The target is a phage tail assembly chaperone protein.

Target sequence: MTTFDWKILEISADGDLITHAKYHVTAEADTGEKVETEGNWWFSDKILKKPFAEITEADVALWIENETTQNGVNLIKSRLEEQLASLQGNGVVVAPWLPQKFVPKV

Starting binder: QKYKEKYPEPMIRNFIIEVPGYGPLVDAEWEIDEDGEIEIKSIYPSAQEGYGEDKNGNEKLVPVSEEEFEYLFPYVLAEVERKLQ

Computed backbone of the complex, before any changes:
Amino acid sequence: MTTFDWKILEISADGDLITHAKYHVTAEADTGEKVETEGNWWFSDKILKKPFAEITEADVALWIENETTQNGVNLIKSRLEEQLASLQGNGVVVAPWLPQKFVPKV
Amino acid sequence: QKYKEKYPEPMIRNFIIEVPGYGPLVDAEWEIDEDGEIEIKSIYPSAQEGYGEDKNGNEKLVPVSEEEFEYLFPYVLAEVERKLQ
């Protein structure tokens, strides 16, 4: 089971409406491997969802997660899980019947 | 070997950077390898701009071209070095 830890490092706002957040996410496998990322998200939906003074770090993280989820798959978490798998030796490899190509170190 | 004592465990790290002359934000994947050296593993367009499809039809990041990688590499490396200081 992979656990995800979200931190919101910065936010930007136009009035009371948050327009951007800088985030940091750490994914940890139950076997102990870790991957981290930081990124920026610019919100496409500028609708105020709750009073600005009541917004929490968890609120912003959830909003980013919702906007980055497509067809039930969260794109940020999915990438981190793929990177965790490569650390565990389950990464994508070139099939032995195909011509060998440069493979980035994982 | 410079970073081996401070970063003994393998850990893949990703960050976003704006590079002069490039336009879109880039997402850089890096780690400290077994020898304690910086390895820039992959560079992607940022998550909001660079998703393609995997073999199952799911969206996923597609790496920049080799030419783009060569252009971006020194900027990405410099930022990693700043993060490690």
């Amino acid at each position: 089971m992979t656990t995800f830890d979200w931190k919101i490092l910065e936010i930007s706002a136009d009035g009371d409406l948050i327009t951007h957040a800088k985030y940091h996410v750490t994914a940890e496998a139950d076997t102990g491997e870790k991957v981290e990322t930081e990124g920026n998200w610019w919100f496409s939906d500028k609708i105020l969802k709750k009073p600005f003074a009541e917004i929490t770090e968890a609120d912003v993280a959830l909003w980013i997660e919702n906007e980055t989820t497509q067809n039930g798959v969260n794109l940020i978490k999915s990438r981190l899980e793929e990177q965790l798998a490569s650390l565990q030796g389950n990464g994508v490899v070139v099939a032995p019947w195909l011509p060998q190509k440069f493979v980035p170190k994982v | 070997q410079k970073y081996k004592e401070k970063y003994p465990e393998p850990m893949i790290r990703n960050f976003i950077i704006e590079v002069p002359g490039y336009g879109p934000l880039v997402d850089a994947e890096w780690e400290i390898d077994e020898d304690g050296e910086i390895e820039i593993k992959s560079i992607y367009p940022s998550a909001q701009e660079g998703y393609g499809e995997d073999k199952n039809g799911n969206e996923k990041l597609v790496p920049v071209s080799e030419e783009e990688f060569e252009y971006l590499f020194p900027y990405v490396l410099a930022e990693v070095e700043r993060k490690l200081q």

All structures and outcomes here are computed rather than measured, and real binding may differ.

## Round 1: I12W and E39D

Q: The binder's loop residue Ile12 rests against target Val35, Gln83 and Leu87, while its strand residue Glu39 grazes target Lys105. What do I12W and E39D do?

A: The calculation strongly disfavors the pair, so the start remains the reference. No reliable binding arrangement emerges. Tryptophan may be too bulky here, though the swaps are not separated.

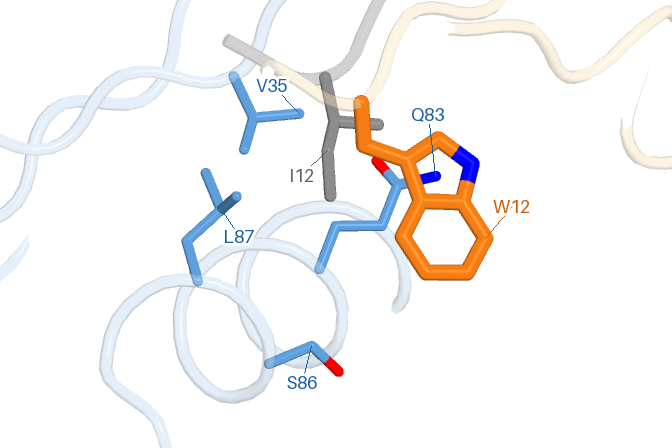
I12W near target Val35, Gln83 and Leu87, with the old side chain gray, the new one orange and target residues blue. Only one of the repeated predictions is pictured each time, with dashes for its possible hydrogen bonds; a bond that most other predictions lack is treated as absent in the text.

## Round 2: N14D

Q: In the binder's first strand, Asn14 pairs backbones with target Glu36 and Glu38 and hydrogen-bonds to Arg79 and Gln83. How does N14D fare?

A: It is expected to reduce affinity sharply and is dropped. The binder cannot be placed with confidence. Aspartate lacks the amide's hydrogen-bond donor and brings negative charge near two glutamates, probably disrupting this network.

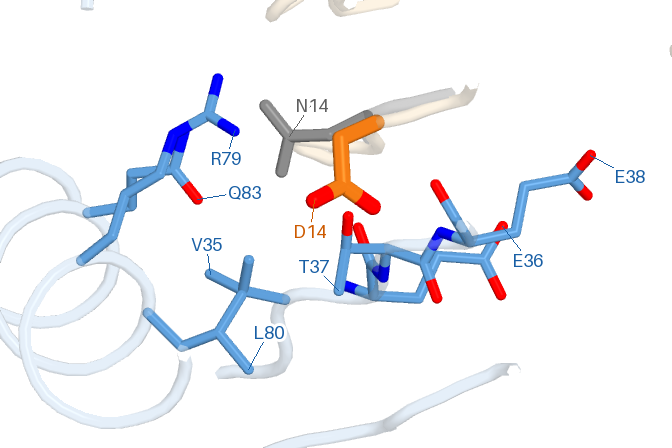
N14D laid onto the earlier design's pose, near target Glu36, Glu38, Arg79 and Gln83.

## Round 3: E59P and K83R

Q: Binder Glu59, in the fifth strand, touches target Leu75, and Lys83, in the binder's helix, forms a salt bridge with target Glu38. What follows from E59P with K83R?

A: The pair is favored and becomes the reference. In a shifted pose, Pro59 contacts target Gln70, Val73 and Leu75, and Arg83 keeps the bridge. Binder Glu53 and Asn58 gain hydrogen bonds to target Gln70 and Asn71, respectively. Proline plausibly suits this partly nonpolar patch, but either swap could be responsible.

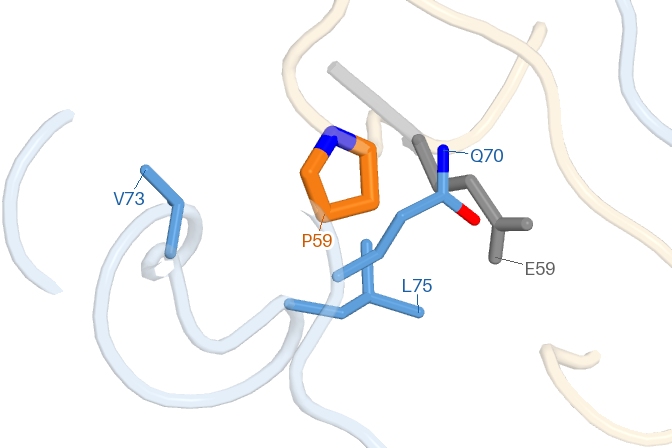
E59P beside target Gln70, Val73 and Leu75.

## Round 4: D27E and Q48Y

Q: The binder's second-strand Asp27 makes a salt bridge with target Arg79. Its loop residue Gln48 lies against target Trp41 and Trp42, bonding to the latter's backbone. How do D27E and Q48Y compare?

A: They are expected to reduce affinity, and neither is kept. Tyr48 adds contact with target Asn40, but the binder shifts and Glu27 only brushes Arg79. Losing that bridge may outweigh the added packing.

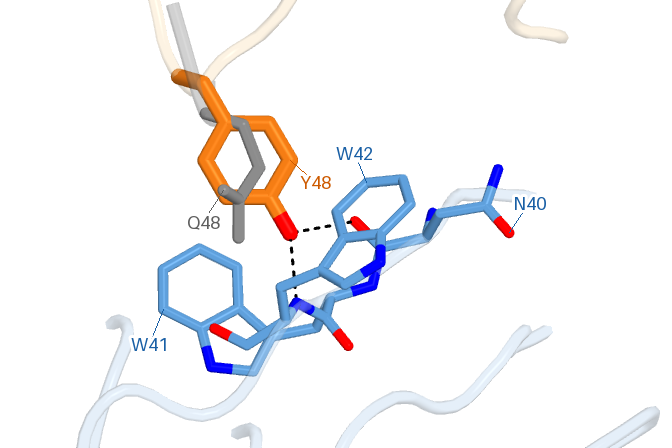
Q48Y beside target Asn40, Trp41 and Trp42.

## Round 5: R13Y

Q: Binder Arg13, in the first strand, lies along target Glu36 and forms a salt bridge with it. What does R13Y do?

A: The calculation disfavors it, so arginine stays. Tyrosine still touches Glu36 in an altered pose, suggesting that charge pairing contributes beyond contact alone.

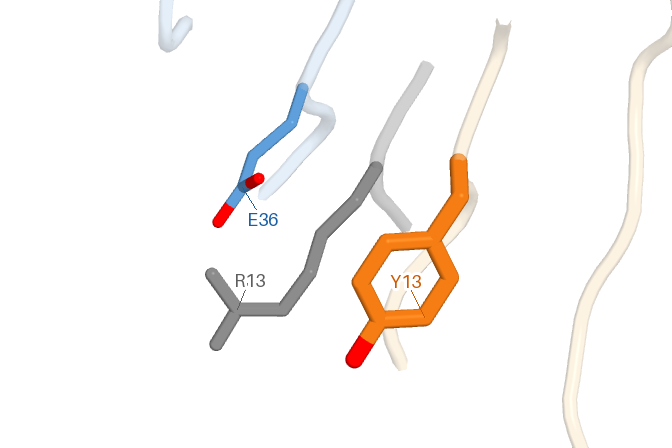
R13Y next to target Glu36.

## Round 6: E49L and R83E

Q: The binder's loop residue Glu49 has no lasting target partner, while its helical Arg83 pairs with target Glu38. What happens with E49L and R83E?

A: Predicted affinity falls steeply, and both are discarded. Leu49 finds no partner, and Glu83 sits near the similarly charged Glu38. The pose moves, pulling binder Met11 and Ile12 off target Val35. Repulsion is the likely cause, although E49L may contribute.

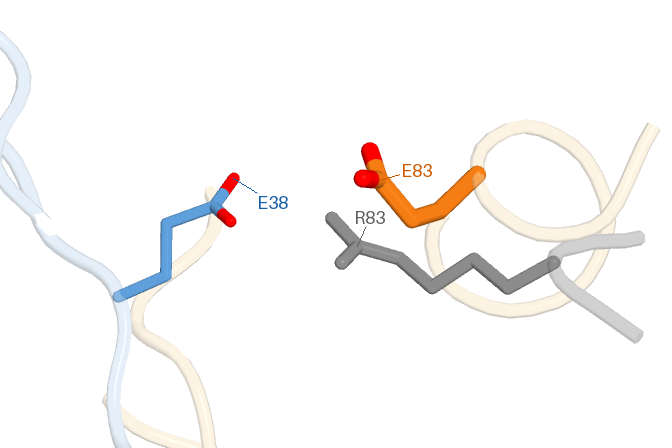
R83E next to target Glu38.

## Round 7: E29Q and A47P

Q: Binder Glu29, in the second strand, hydrogen-bonds to target Gln83. Ala47, in a binder loop, skims target Trp41 and Leu75. What comes of E29Q with A47P?

A: Expected affinity is essentially unchanged, and the reference stands. As the pose adjusts, Gln29 touches Gln83 without the hydrogen bond, and Pro47 adds faint contacts with target Tyr23 and Ile76. The swaps could be neutral or could cancel.

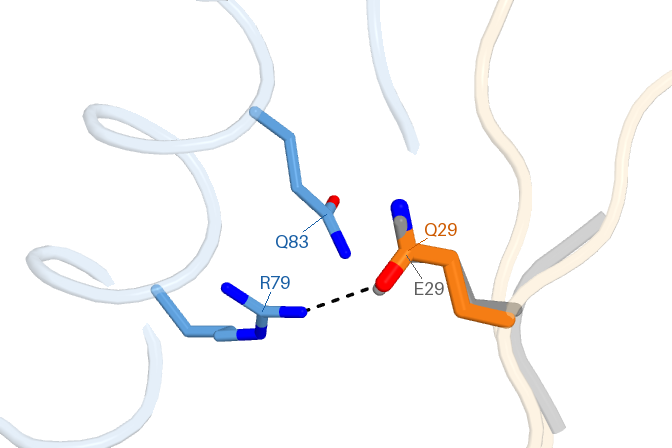
E29Q near target Arg79 and Gln83.

## Round 8: P59W and K60M

Q: In the binder's fifth strand, Pro59 sits against target Gln70, Val73 and Leu75, while its neighbor Lys60 grazes target Leu75 and Glu82. How do P59W and K60M fare?

A: They are disfavored and left behind. Trp59 reaches target Trp41 and Leu75 but leaves Val73, and Met60 has no stable contact. The binder shifts, and its Glu53 loses the bond to target Gln70. The large ring may displace neighboring contacts.

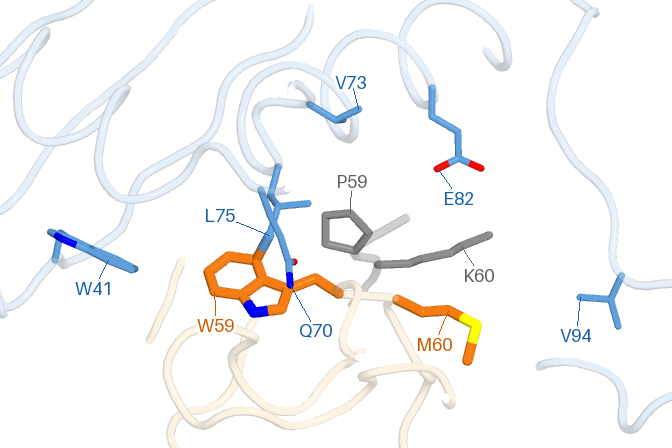
P59W and K60M near target Trp41, Gln70, Val73, Leu75 and Glu82.

## Round 9: N58F and P59Q

Q: On the same strand, binder Asn58 bonds to target Asn71 and touches Val73, beside the patch covered by binder Pro59. What about N58F with P59Q?

A: This pair is expected to reduce affinity, so the reference holds. Phe58 settles on target Leu75 in a changed pose, and Gln59 makes no lasting contact. Losing both the amide's hydrogen bond and proline's packing is a plausible explanation.

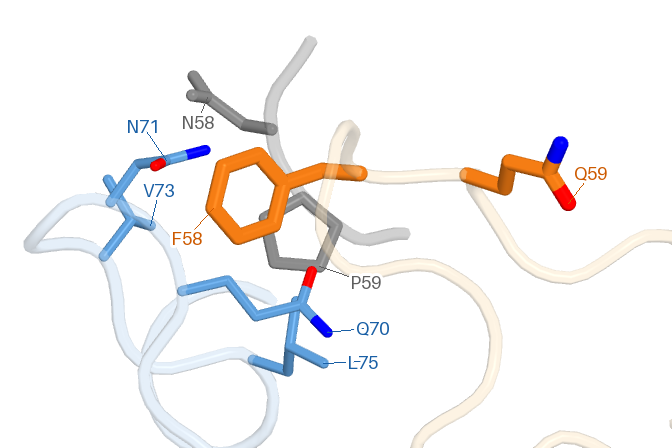
N58F and P59Q near target Gln70, Asn71, Val73 and Leu75.

## Round 10: A47P

Q: The binder's loop residue Ala47 lightly contacts target Trp41 and Leu75. What does A47P do alone?

A: It is expected to enhance affinity and joins the reference. Proline also brushes target Tyr23 and Ile76, and the backbone of binder Gly57 bonds to target Asn71. The ring may steady the loop. By inference, E29Q offsets this benefit in round 7.

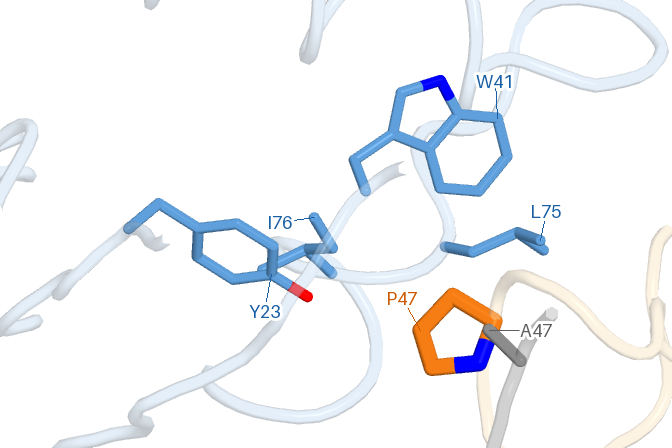
A47P among target Tyr23, Trp41, Leu75 and Ile76.

## Round 11: Q48G

Q: Next along that loop, binder Gln48 contacts target Trp41 and Trp42, including the Trp42 backbone. What is the effect of Q48G?

A: It is heavily disfavored, and glutamine stays. Glycine holds none of these contacts, and binder Ile16 loses its backbone bond to target Glu38. Removing the side chain probably costs an anchor and loosens the loop.

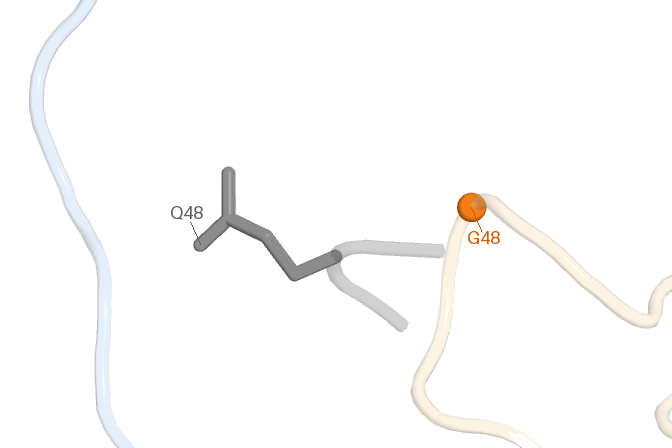
Q48G, with the old binder laid onto the new pose.

## Round 12: M11Q

Q: Met11, in a binder loop, lies across target Lys34, Val35 and Glu36. How does M11Q compare?

A: A large loss of affinity is predicted, so methionine remains. Glutamine touches only Lys34, its polar amide presumably being a poor partner for the nonpolar Val35.

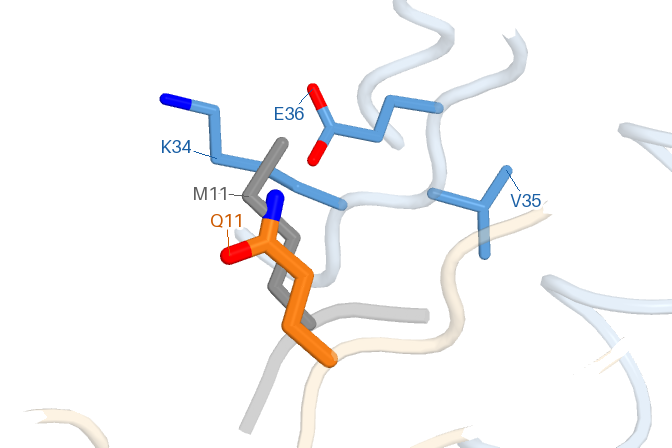
M11Q alongside target Lys34, Val35 and Glu36.

## Round 13: I40F

Q: Binder Ile40, in the third strand, has no consistent contact with the target. What does I40F do?

A: The calculation strongly disfavors it, and it is dropped. Phenylalanine makes no consistent contact either, so the interface offers no explanation. The larger ring might disturb the binder's own fold.

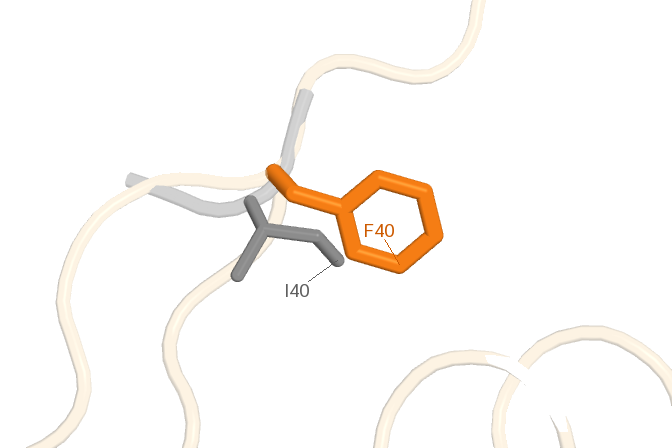
I40F, with no target residue near enough to draw.

## Round 14: L25P and Y51F

Q: The binder's loop residues Leu25 and Tyr51 rest on target Trp42 and Leu75, respectively. What follows from L25P and Y51F?

A: Together they are expected to reduce affinity and are set aside. Phe51 keeps Leu75 and adds target Gln70, but Pro25 leaves Trp42. That loss, or proline's backbone restriction, may be responsible, though neither swap is tested alone.

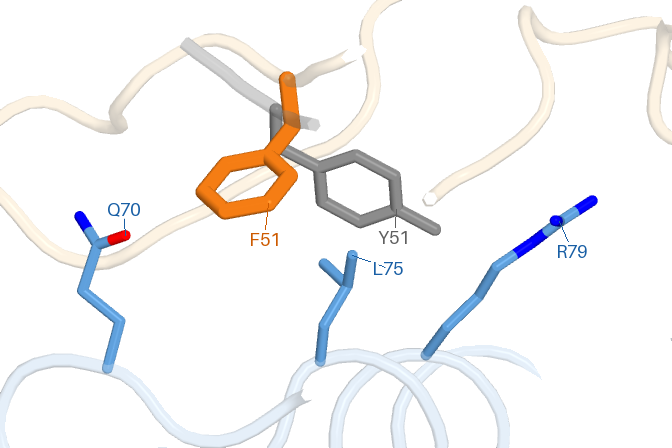
Y51F near target Gln70, Leu75 and Arg79.

## Round 15: K41V and P47I

Q: The binder's third-strand Lys41 lacks a regular target partner, and its loop residue Pro47 skims target Tyr23, Trp41, Leu75 and Ile76. How do K41V and P47I fare?

A: They are strongly disfavored, leaving the reference unchanged. Ile47 presses against target Trp41, Thr68, Leu75 and Ile76, but the pose shifts and binder Ile16 loses its backbone bond to target Glu38. Closer local packing may come at the expense of overall fit, and K41V could also matter.

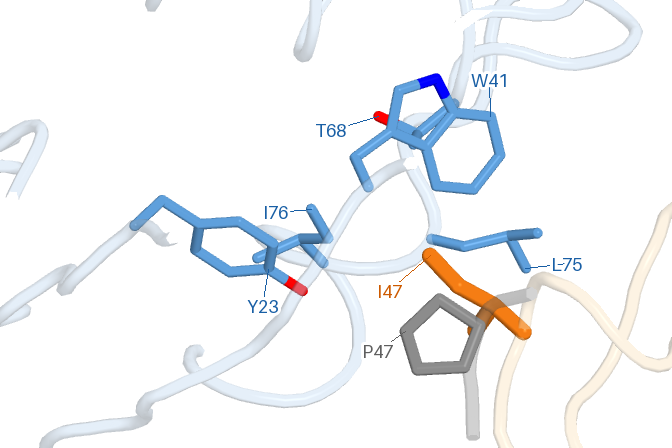
P47I among target Tyr23, Trp41, Thr68, Leu75 and Ile76.

## Round 16: I16E

Q: Binder Ile16, in the first strand, pairs backbones with target Glu38 and touches Gly39. What happens with I16E?

A: It is expected to enhance affinity greatly and becomes the reference. Glutamate still touches Gly39 and hydrogen-bonds to both the backbone and side chain of target Asn40. Its carboxylate probably satisfies polar groups that isoleucine's side chain cannot.

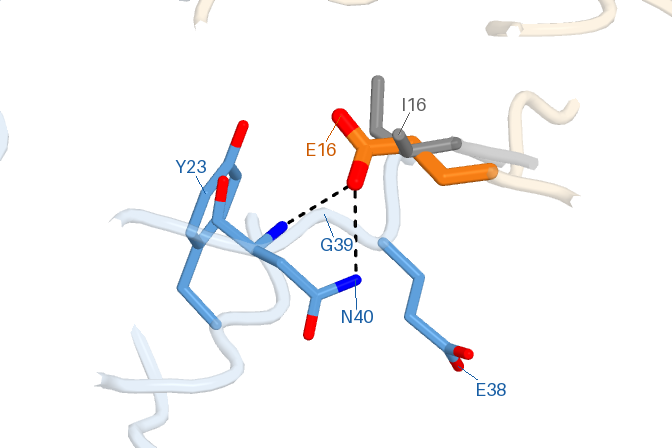
I16E near target Tyr23, Glu38, Gly39 and Asn40.

## Round 17: N58Y

Q: The binder's fifth-strand Asn58 hydrogen-bonds to target Asn71 and contacts Val73. What does N58Y do?

A: The swap is disfavored and is not kept. Tyrosine touches both residues but loses the hydrogen bond. As in round 9, a small amide seems to suit this target loop better than an aromatic ring.

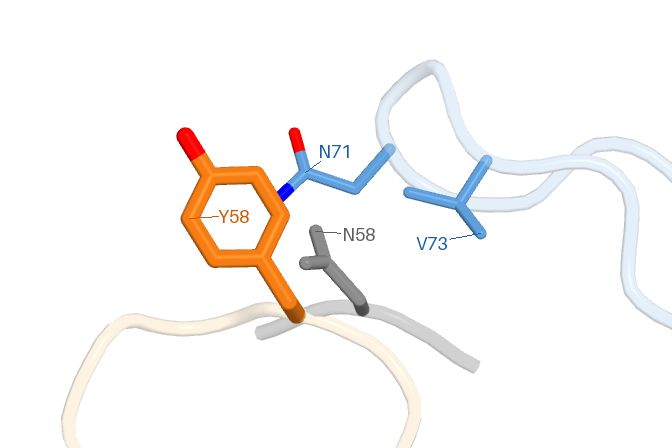
N58Y beside target Asn71 and Val73.

## Round 18: I12A

Q: The binder's loop residue Ile12 nestles against target Val35, Gln83 and Leu87. How does I12A fare?

A: It is expected to reduce affinity substantially, so isoleucine stays. Alanine makes backbone bonds with target Lys34 and Glu36 and touches Val35, but no longer reaches Gln83 or Leu87. Together with round 1, this suggests a site sized for a medium nonpolar side chain.

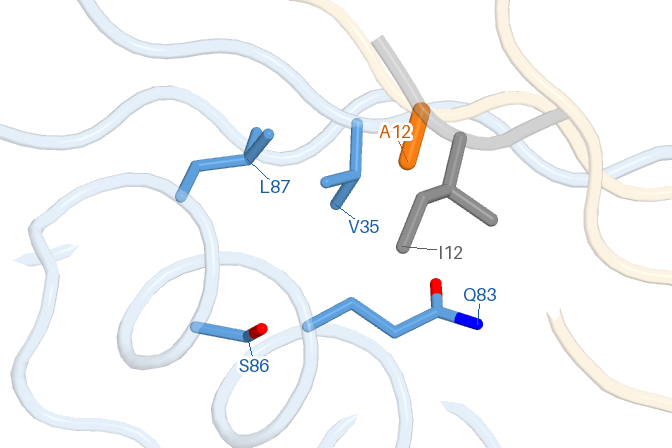
I12A near target Val35, Gln83 and Leu87.

## What the predictions favor

The best design carries I16E, A47P, E59P and K83R, and is predicted to bind far better than the start.

Final binder: QKYKEKYPEPMIRNFEIEVPGYGPLVDAEWEIDEDGEIEIKSIYPSPQEGYGEDKNGNPKLVPVSEEEFEYLFPYVLAEVERRLQ

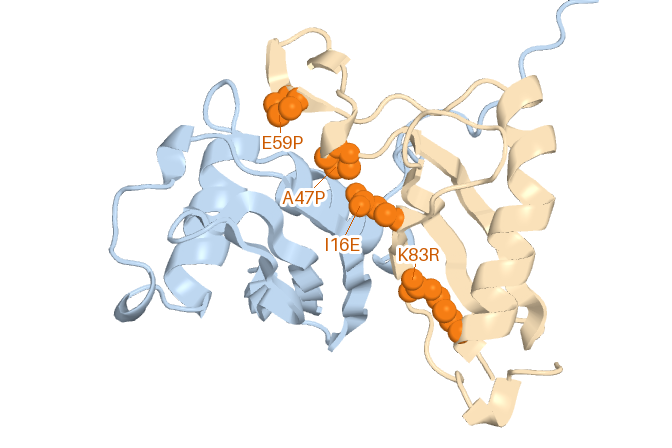
The final complex, with the target pale blue, the binder pale orange and side chains that differ from the start as orange spheres.

The predictions favor a binder strand paired with the target's Lys34 to Asn40 stretch. Along it, the binder does best with nonpolar Met11 and Ile12, positive Arg13, an amide at Asn14 and a hydrogen-bond acceptor at Glu16. Complementary charges flank this pairing, with binder Asp27 facing target Arg79 and binder Arg83 facing target Glu38.

Elsewhere, the calculation prefers binder Leu25 and Gln48 against target Trp42, compact prolines at binder positions 47 and 59 near target Leu75, and binder Asn58 bonded to target Asn71. Some of these preferences rest only on paired swaps. The predictions argue against acids at binder positions 14 and 83, trimmed side chains at 12 and 48, a polar amide at 11, and bulky aromatics at 12, 40, 58 and 59.